# Designing a minibinder against the antitoxin HigA

A tyrosine on one helix of HigA, a bacterial antitoxin, presents its aromatic ring to a site that also holds leucines, aspartates and arginines. The binder is a helical protein of 93 residues.

Target sequence: MDDLDKYHEEQMAKDPEYAAAYRALQPEYDIIDALITARAEGNLTQRELAERCGMRQSALARIESGNANPTLKTLKQLAEGMGKELRISFV

Starting binder: SERIRRLRELIEELERLIEEMKRLFEEAEEEEREEEAGPRLEEVMERMREIMAEIVELAEGSEEGFAIVEEFVEKYINKGFGFQYLFMFYRRR

This is the structural model for those sequences.
């Protein structure tokens, strides 16, 4: 864990291509991580959350595995199903 | 070494689970198979997360271990970010 953090920080500082690609991918992975975390905090299975949202369990699984990009509408539905507030910022 | 052998074994298991996940997604395209495929999909994804966490732990402090992990991740992610992809999944557990 610490070695990976150090490697990441070094590459961000010294390799512009690494930094650009990481920044391009980061928002997608932040969304997936936040989704999985929020669902787990609510003690919801993929099936239970998908049912609340009126979506197929496989569709949620595709999002959580990085095999589909959710639309903003889908993110709103997921947040509502988990009883969470969706907040987005540009930094 | 024992550490590297275990790391390679975990990577092989992860590859098998990735193939199973892909097959399960294809099966779930059919409505009559959705309910059967869904629970197995969740189980496979949970096992994959467990394996990735162990891979990161075993690669810690090992230049050879990091190289093995990077090689694996390049197969499944466009190149340049192998360690970081695994890292991003595990930083947030």
């Amino acid at each position: 864990m610490d070695d990976l953090d150090k490697y990441h920080e070094e590459q961000m500082a010294k390799d512009p291509e690494y930094a650009a690609a990481y920044r391009a991918l980061q928002p997608e992975y932040d969304i997936i991580d936040a989704l999985i975390t929020a669902r787990a905090e609510g003690n919801l299975t993929q099936r239970e959350l998908a049912e609340r949202c009126g979506m197929r369990q496989s569709a949620l699984a595709r999002i959580e595995s990085g095999n589909a990009n959710p639309t903003l509408k889908t993110l709103k539905q997921l947040a509502e199903g988990m009883g969470k507030e969706l907040r987005i910022s540009f930094v | 070494s024992e550490r590297i052998r275990r790391l390679r074994e975990l990577i092989e298991e992860l590859e098998r689970l990735i193939e199973e996940m892909k097959r399960l997604f294809e099966e779930a395209e059919e409505e009559e198979r959705e309910e059967e495929a869904g629970p197995r999909l969740e189980e496979v994804m949970e096992r994959m997360r467990e394996i990735m966490a162990e891979i990161v732990e075993l690669a810690e402090g090992s230049e050879e271990g990091f190289a093995i992990v990077e090689e694996f991740v390049e197969k499944y992610i466009n190149k340049g970010f192998g360690f970081q992809y695994l890292f991003m999944f595990y930083r947030r557990r």

All structures and outcomes here come from a prediction model, and none is measured experimentally. Each trial mutates the template, the best design so far, and is compared with it. Mutations are always in the binder, and HigA residues are marked as the target's.

## Trial 1: Met45→Leu, Glu60→Asp, Gly61→Arg

Together, these mutations are predicted to be deleterious. Leu45 in helix 2 loses methionine's contact with target Glu64. In the loop, Asp60 keeps a negative charge beside the target's acidic N-terminus, and Arg61 loses glycine's backbone hydrogen bond to target Asp3. The template stands.

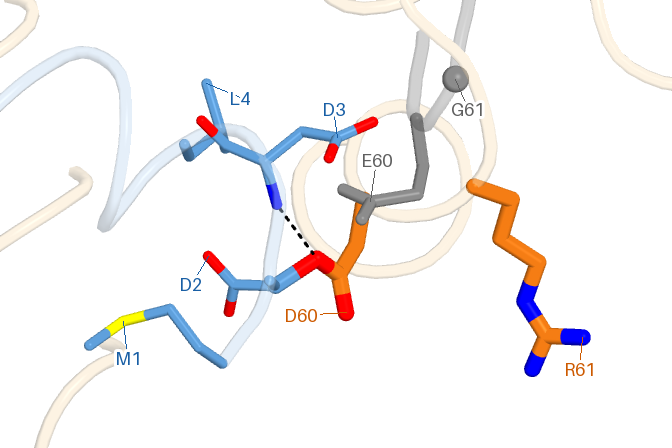
Glu60→Asp and Gly61→Arg beside target Met1 to Leu4, with old side chains gray, new ones orange and target residues blue. The close-ups each come from a single predicted structure, whose polar contacts are dashed; a bond that most other predictions lack is treated as absent in the text.

## Trial 2: Glu60→Asn, Phe66→Met, Gly82→Pro

This combination is superior by the score and becomes the template. Asn60 still hydrogen bonds to the backbone of target Asp3, probably without glutamate's repulsion. Met66 in helix 3 touches target Asp3 but no longer Leu4, while Pro82 gives helix 4 a new contact with target Leu25. Any of them could be responsible.

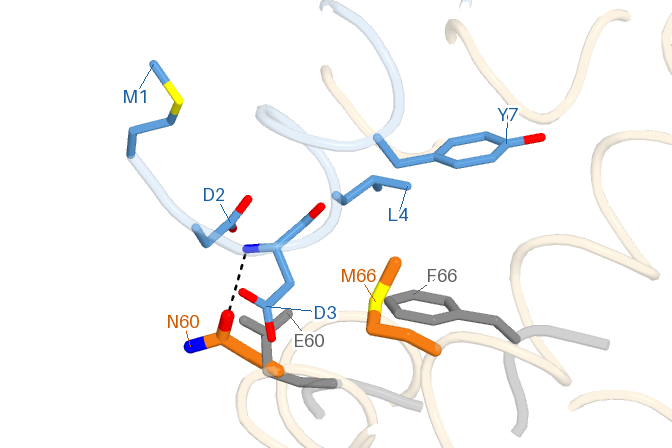
Glu60→Asn and Phe66→Met near target Asp2, Asp3 and Leu4.

## Trial 3: Phe89→Asn

The mutation is predicted to be beneficial and is carried forward. Phe89 in helix 4 has no lasting target contact, whereas the backbone of Asn89 hydrogen bonds to target Asp33. Binder Gln84, Tyr85 and Met88 also gain contacts, suggesting that the helix sits better without the ring.

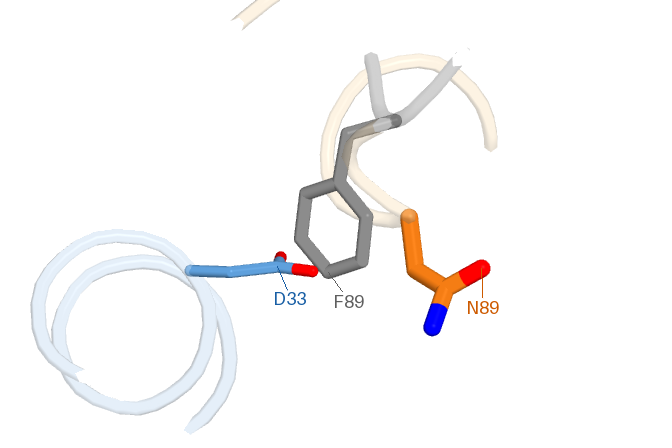
Phe89→Asn beside target Asp33.

## Trial 4: Glu34→Asp, Ile77→Pro, Gly80→Pro

The result is inferior by the score and is dropped. The shorter Asp34 in helix 2 loses the salt bridge to target Arg56, and Pro77 gives up isoleucine's packing against target Tyr18 and Ala21. Pro80 makes no lasting contact. The binder shifts position, perhaps because two prolines constrain one loop.

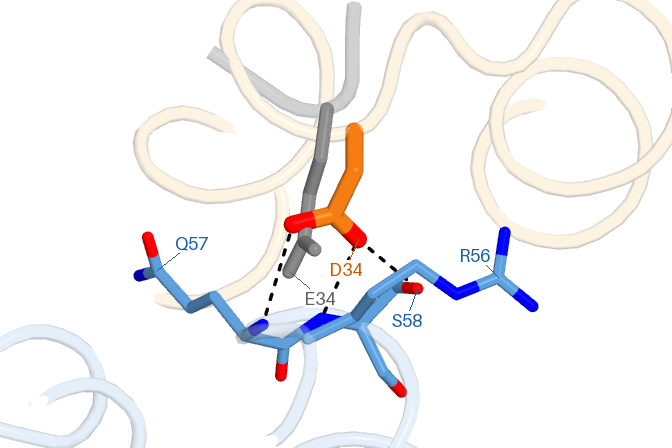
Glu34→Asp near target Arg56, Gln57 and Ser58.

## Trial 5: Gln84→Val, Tyr85→Ile

This helix 4 pair is predicted to be deleterious, so the template stays. Val84 only grazes target Leu25, losing glutamine's hydrogen bond to the backbone of target Tyr22. Ile85 lies against target Tyr22, Leu25 and Tyr29, but cannot replace tyrosine's hydrogen bonds to the target backbone at Glu64 and Ser65.

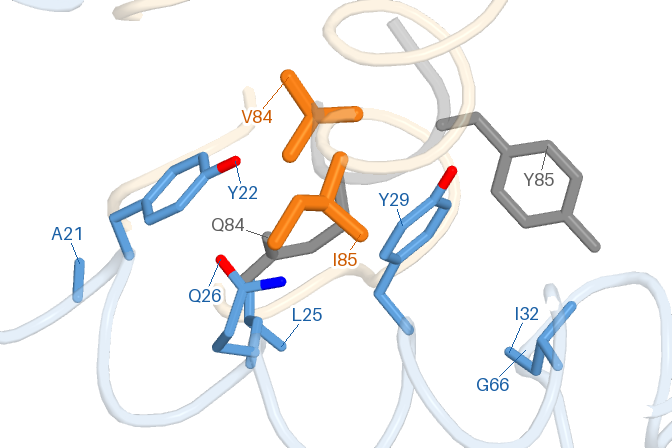
Gln84→Val and Tyr85→Ile near target Tyr22, Leu25 and Tyr29.

## Trial 6: Glu42→Gln, Asn60→Ser, Phe83→Tyr

By the score, this design is far inferior, and it is discarded. Gln42 in helix 2 trades contacts with target Thr45 and Gln46 for a hydrogen bond to target Gln57. Ser60 loses the hydrogen bond to target Asp3, and Tyr83 in helix 4 loses phenylalanine's packing against target Tyr18 and Tyr22.

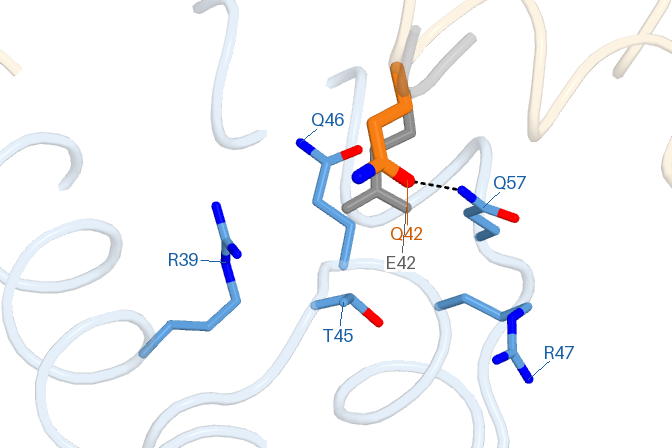
Glu42→Gln near target Thr45, Gln46 and Gln57.

## Trial 7: Phe81→Val, Gln84→Val, Met88→Arg

These helix 4 mutations are predicted to be beneficial, and all enter the template. Arg88 leaves methionine's site at target Tyr29, Ile32 and Asp33 to pack against target Leu4 and form a salt bridge with target Asp5. Val84 now meets target Leu4, His8 and Tyr22, while position 81 remains marginal. The helix appears to settle differently, which may explain why Val84 does more than in trial 5.

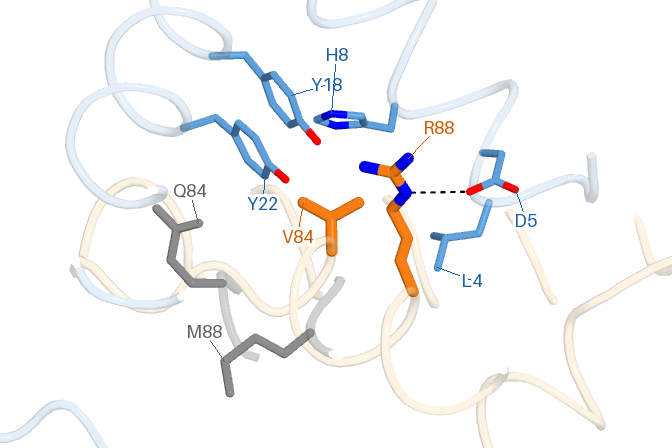
Gln84→Val and Met88→Arg near target Leu4, Asp5, His8 and Tyr22, with the old binder superimposed on the new pose.

## Trial 8: Tyr85→Val, Leu86→Val

The pair is predicted to be strongly deleterious and is not kept. Both valines still touch target Tyr29, but position 85 loses its hydrogen bonds to target Tyr29 and Asp30. The smaller side chains may also fill this surface less well.

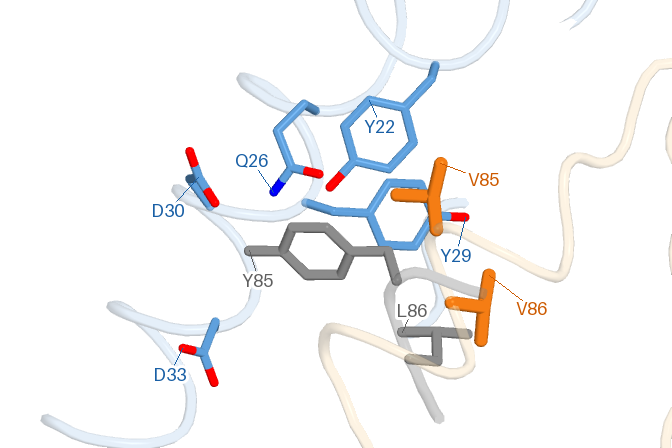
Tyr85→Val and Leu86→Val near target Tyr22, Tyr29 and Asp30.

## Trial 9: Asn60→Tyr

This single mutation is far inferior by the score, so Asn60 stays. Tyrosine rests against target Asp3 without hydrogen bonding to its backbone, and binder Met66 loses contact with target Asp3 and Leu4. The ring probably fits this polar spot poorly.

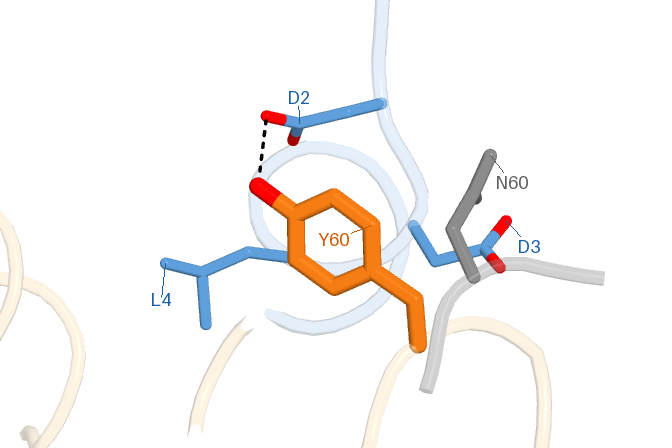
Asn60→Tyr beside target Asp2, Asp3 and Leu4.

## Trial 10: Arg88→Ser

A strongly deleterious effect is predicted, and Arg88 is retained. Serine only brushes target Asp33, losing both the salt bridge to target Asp5 and the packing against target Leu4. Arginine's length and positive charge both appear useful here.

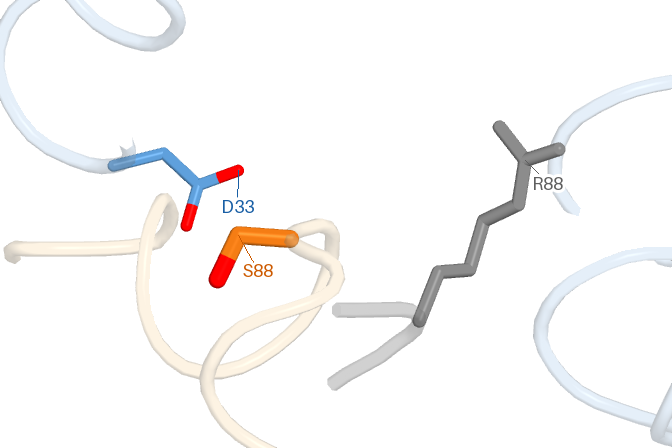
Arg88→Ser near target Asp33, with the old binder superimposed on the new pose.

## Trial 11: Glu34→Asp, Glu74→Lys, Leu86→Asn

The design is inferior by the score, leaving the template unchanged. Asp34 keeps its hydrogen bonds to target Ser58 but not the salt bridge to target Arg56. Lys74 in helix 3 loses glutamate's hydrogen bonds to target Tyr7 and Gln11, and polar Asn86 hardly reaches target Tyr29, where leucine packs.

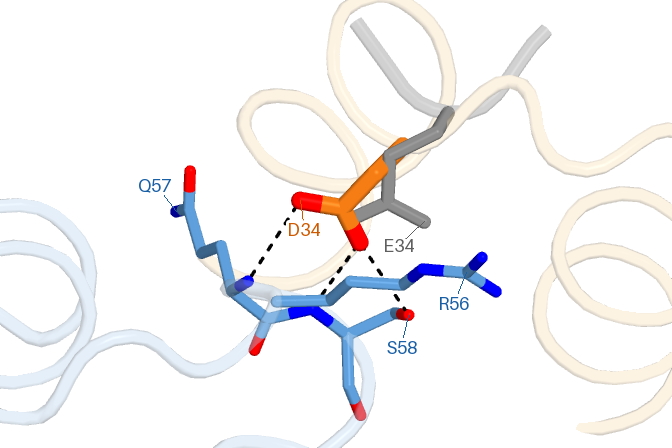
Glu34→Asp beside target Arg56, Gln57 and Ser58.

## Trial 12: Glu34→Asp, Met45→Gln, Gly80→Pro

These mutations are predicted to be deleterious and are set aside. Asp34 preserves glutamate's contacts this time, and the backbone of Pro80 hydrogen bonds to target Tyr29. Gln45 gains hydrogen bonds to target Gln46 and Ala61 but loses packing against target Glu64 and Ser65. That loss, or binder Ile77 leaving target Ala21 and Tyr22, may outweigh the gains.

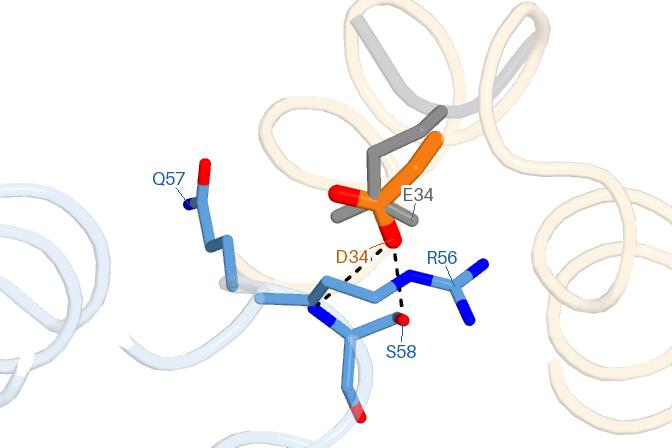
Glu34→Asp with target Arg56, Gln57 and Ser58.

## Trial 13: Pro82→Arg

Arginine is inferior by the score, so proline remains. Arg82 hydrogen bonds to target Tyr29 but gives up proline's packing against target Leu25 and Tyr29. This patch seems to prefer a compact nonpolar residue, and proline may also steady the start of helix 4.

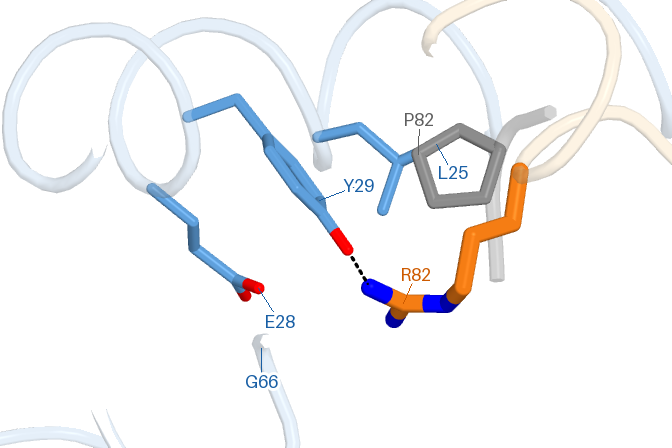
Pro82→Arg near target Leu25, Glu28 and Tyr29.

## Trial 14: Glu42→Ala, Tyr85→Ile

This pair is predicted to be beneficial and becomes the template. Ala42 loses glutamate's hydrogen bond to target Gln46. Ile85 gives up hydrogen bonds to target Tyr29 and Asp30, but adds target Leu25 to its packing against Tyr22 and Tyr29. Nonpolar fit may explain the gain, although Ile85 makes the same contacts in trial 5, so its value may depend on the surrounding residues.

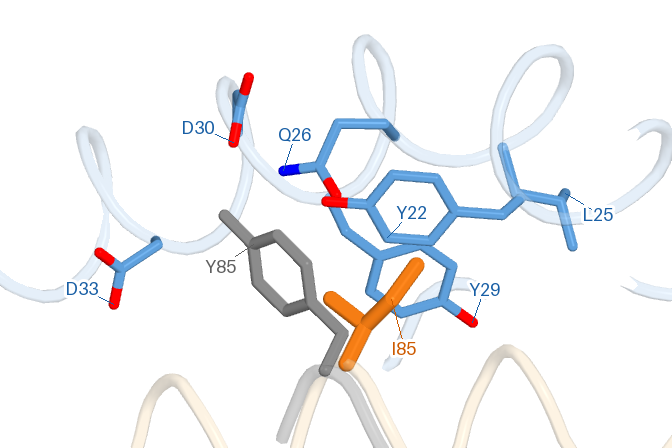
Tyr85→Ile near target Tyr22, Leu25, Tyr29 and Asp30.

## Trial 15: Met45→Gln, Asn78→Gln, Ile85→Val

The combination is far inferior by the score and is dropped. Gln45 again trades packing against target Glu64 for hydrogen bonds. Gln78 in the loop and Val85 both lose contact with target Leu25, and binder Lys79 loses its salt bridge to target Glu17.

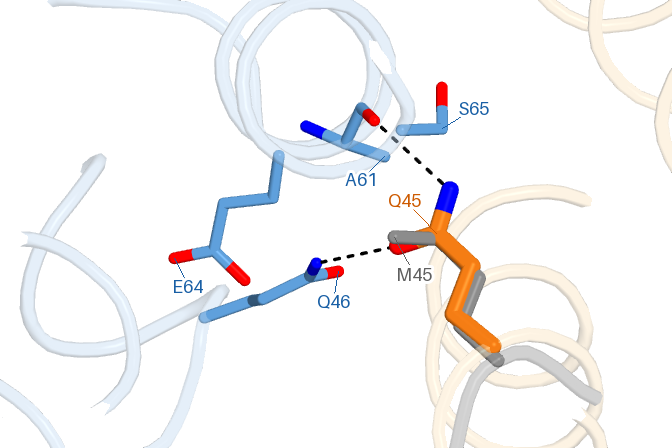
Met45→Gln near target Gln46, Ala61, Glu64 and Ser65.

## Trial 16: Asn60→Lys, Asn78→Asp, Val84→Pro

These mutations are predicted to be strongly deleterious and are not adopted. Despite its complementary charge, Lys60 only skims target Asp3 and loses the hydrogen bond. Asp78 leaves target Leu25, and binder Lys79 loses salt bridges to target Asp15 and Glu17. Position 84 makes little contact either way, but proline may distort helix 4.

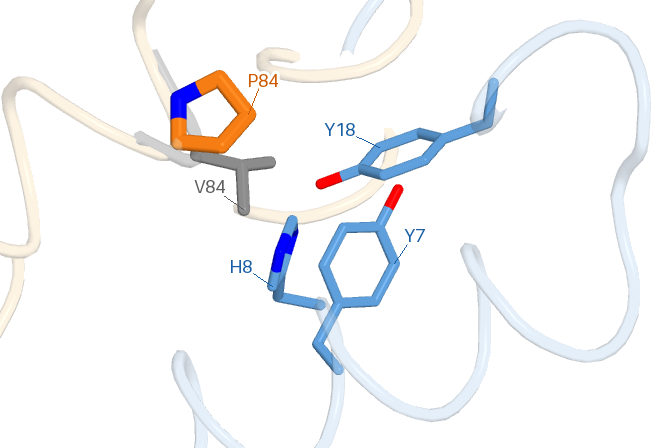
Val84→Pro near target Tyr7, His8 and Tyr18.

## The resulting design

The best design is that of trial 14, far superior to the start by the score and with a confidently predicted interface. It carries Glu42→Ala, Glu60→Asn, Phe66→Met, Phe81→Val, Gly82→Pro, Gln84→Val, Tyr85→Ile, Met88→Arg and Phe89→Asn.

Final binder: SERIRRLRELIEELERLIEEMKRLFEEAEEEEREEEAGPRLAEVMERMREIMAEIVELANGSEEGMAIVEEFVEKYINKGVPFVILFRNYRRR

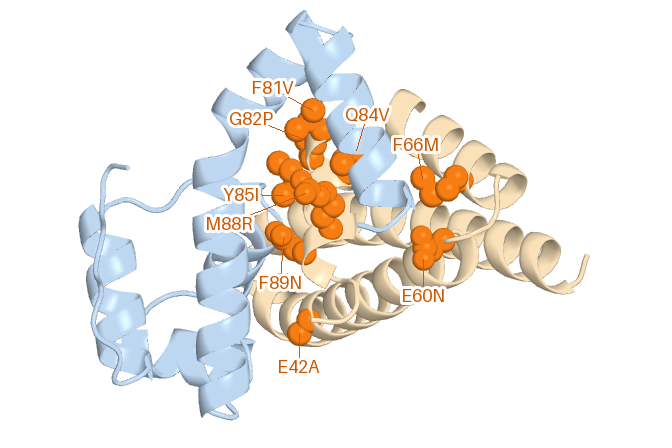
The whole final complex, with the target pale blue, the binder pale orange and side chains that differ from the start as orange spheres.

## What HigA wants from a binder

The predictions favor nonpolar side chains against target Tyr18, Tyr22, Leu25 and Tyr29, supplied by binder Val81, Pro82, Ile85 and Leu86. At the target's acidic N-terminus, they favor a long, positive Arg88 reaching target Asp5 and a neutral Asn60 bonding to the backbone of target Asp3. Asparagine is preferred to phenylalanine at binder position 89, beside target Asp33.

Across the site, the favored design keeps binder Glu34 paired with target Arg56, and binder Phe25 and Met45 packed around target Ala61. Binder Lys79 pairs with target Asp15 and Glu17.

Single mutations argue against tyrosine at binder position 60, arginine at 82 and serine at 88. With less certainty, because they appear only in combinations, the predictions also disfavor aspartate at 34, replacing Met45, valine at 85, and proline at 77, 80 or 84.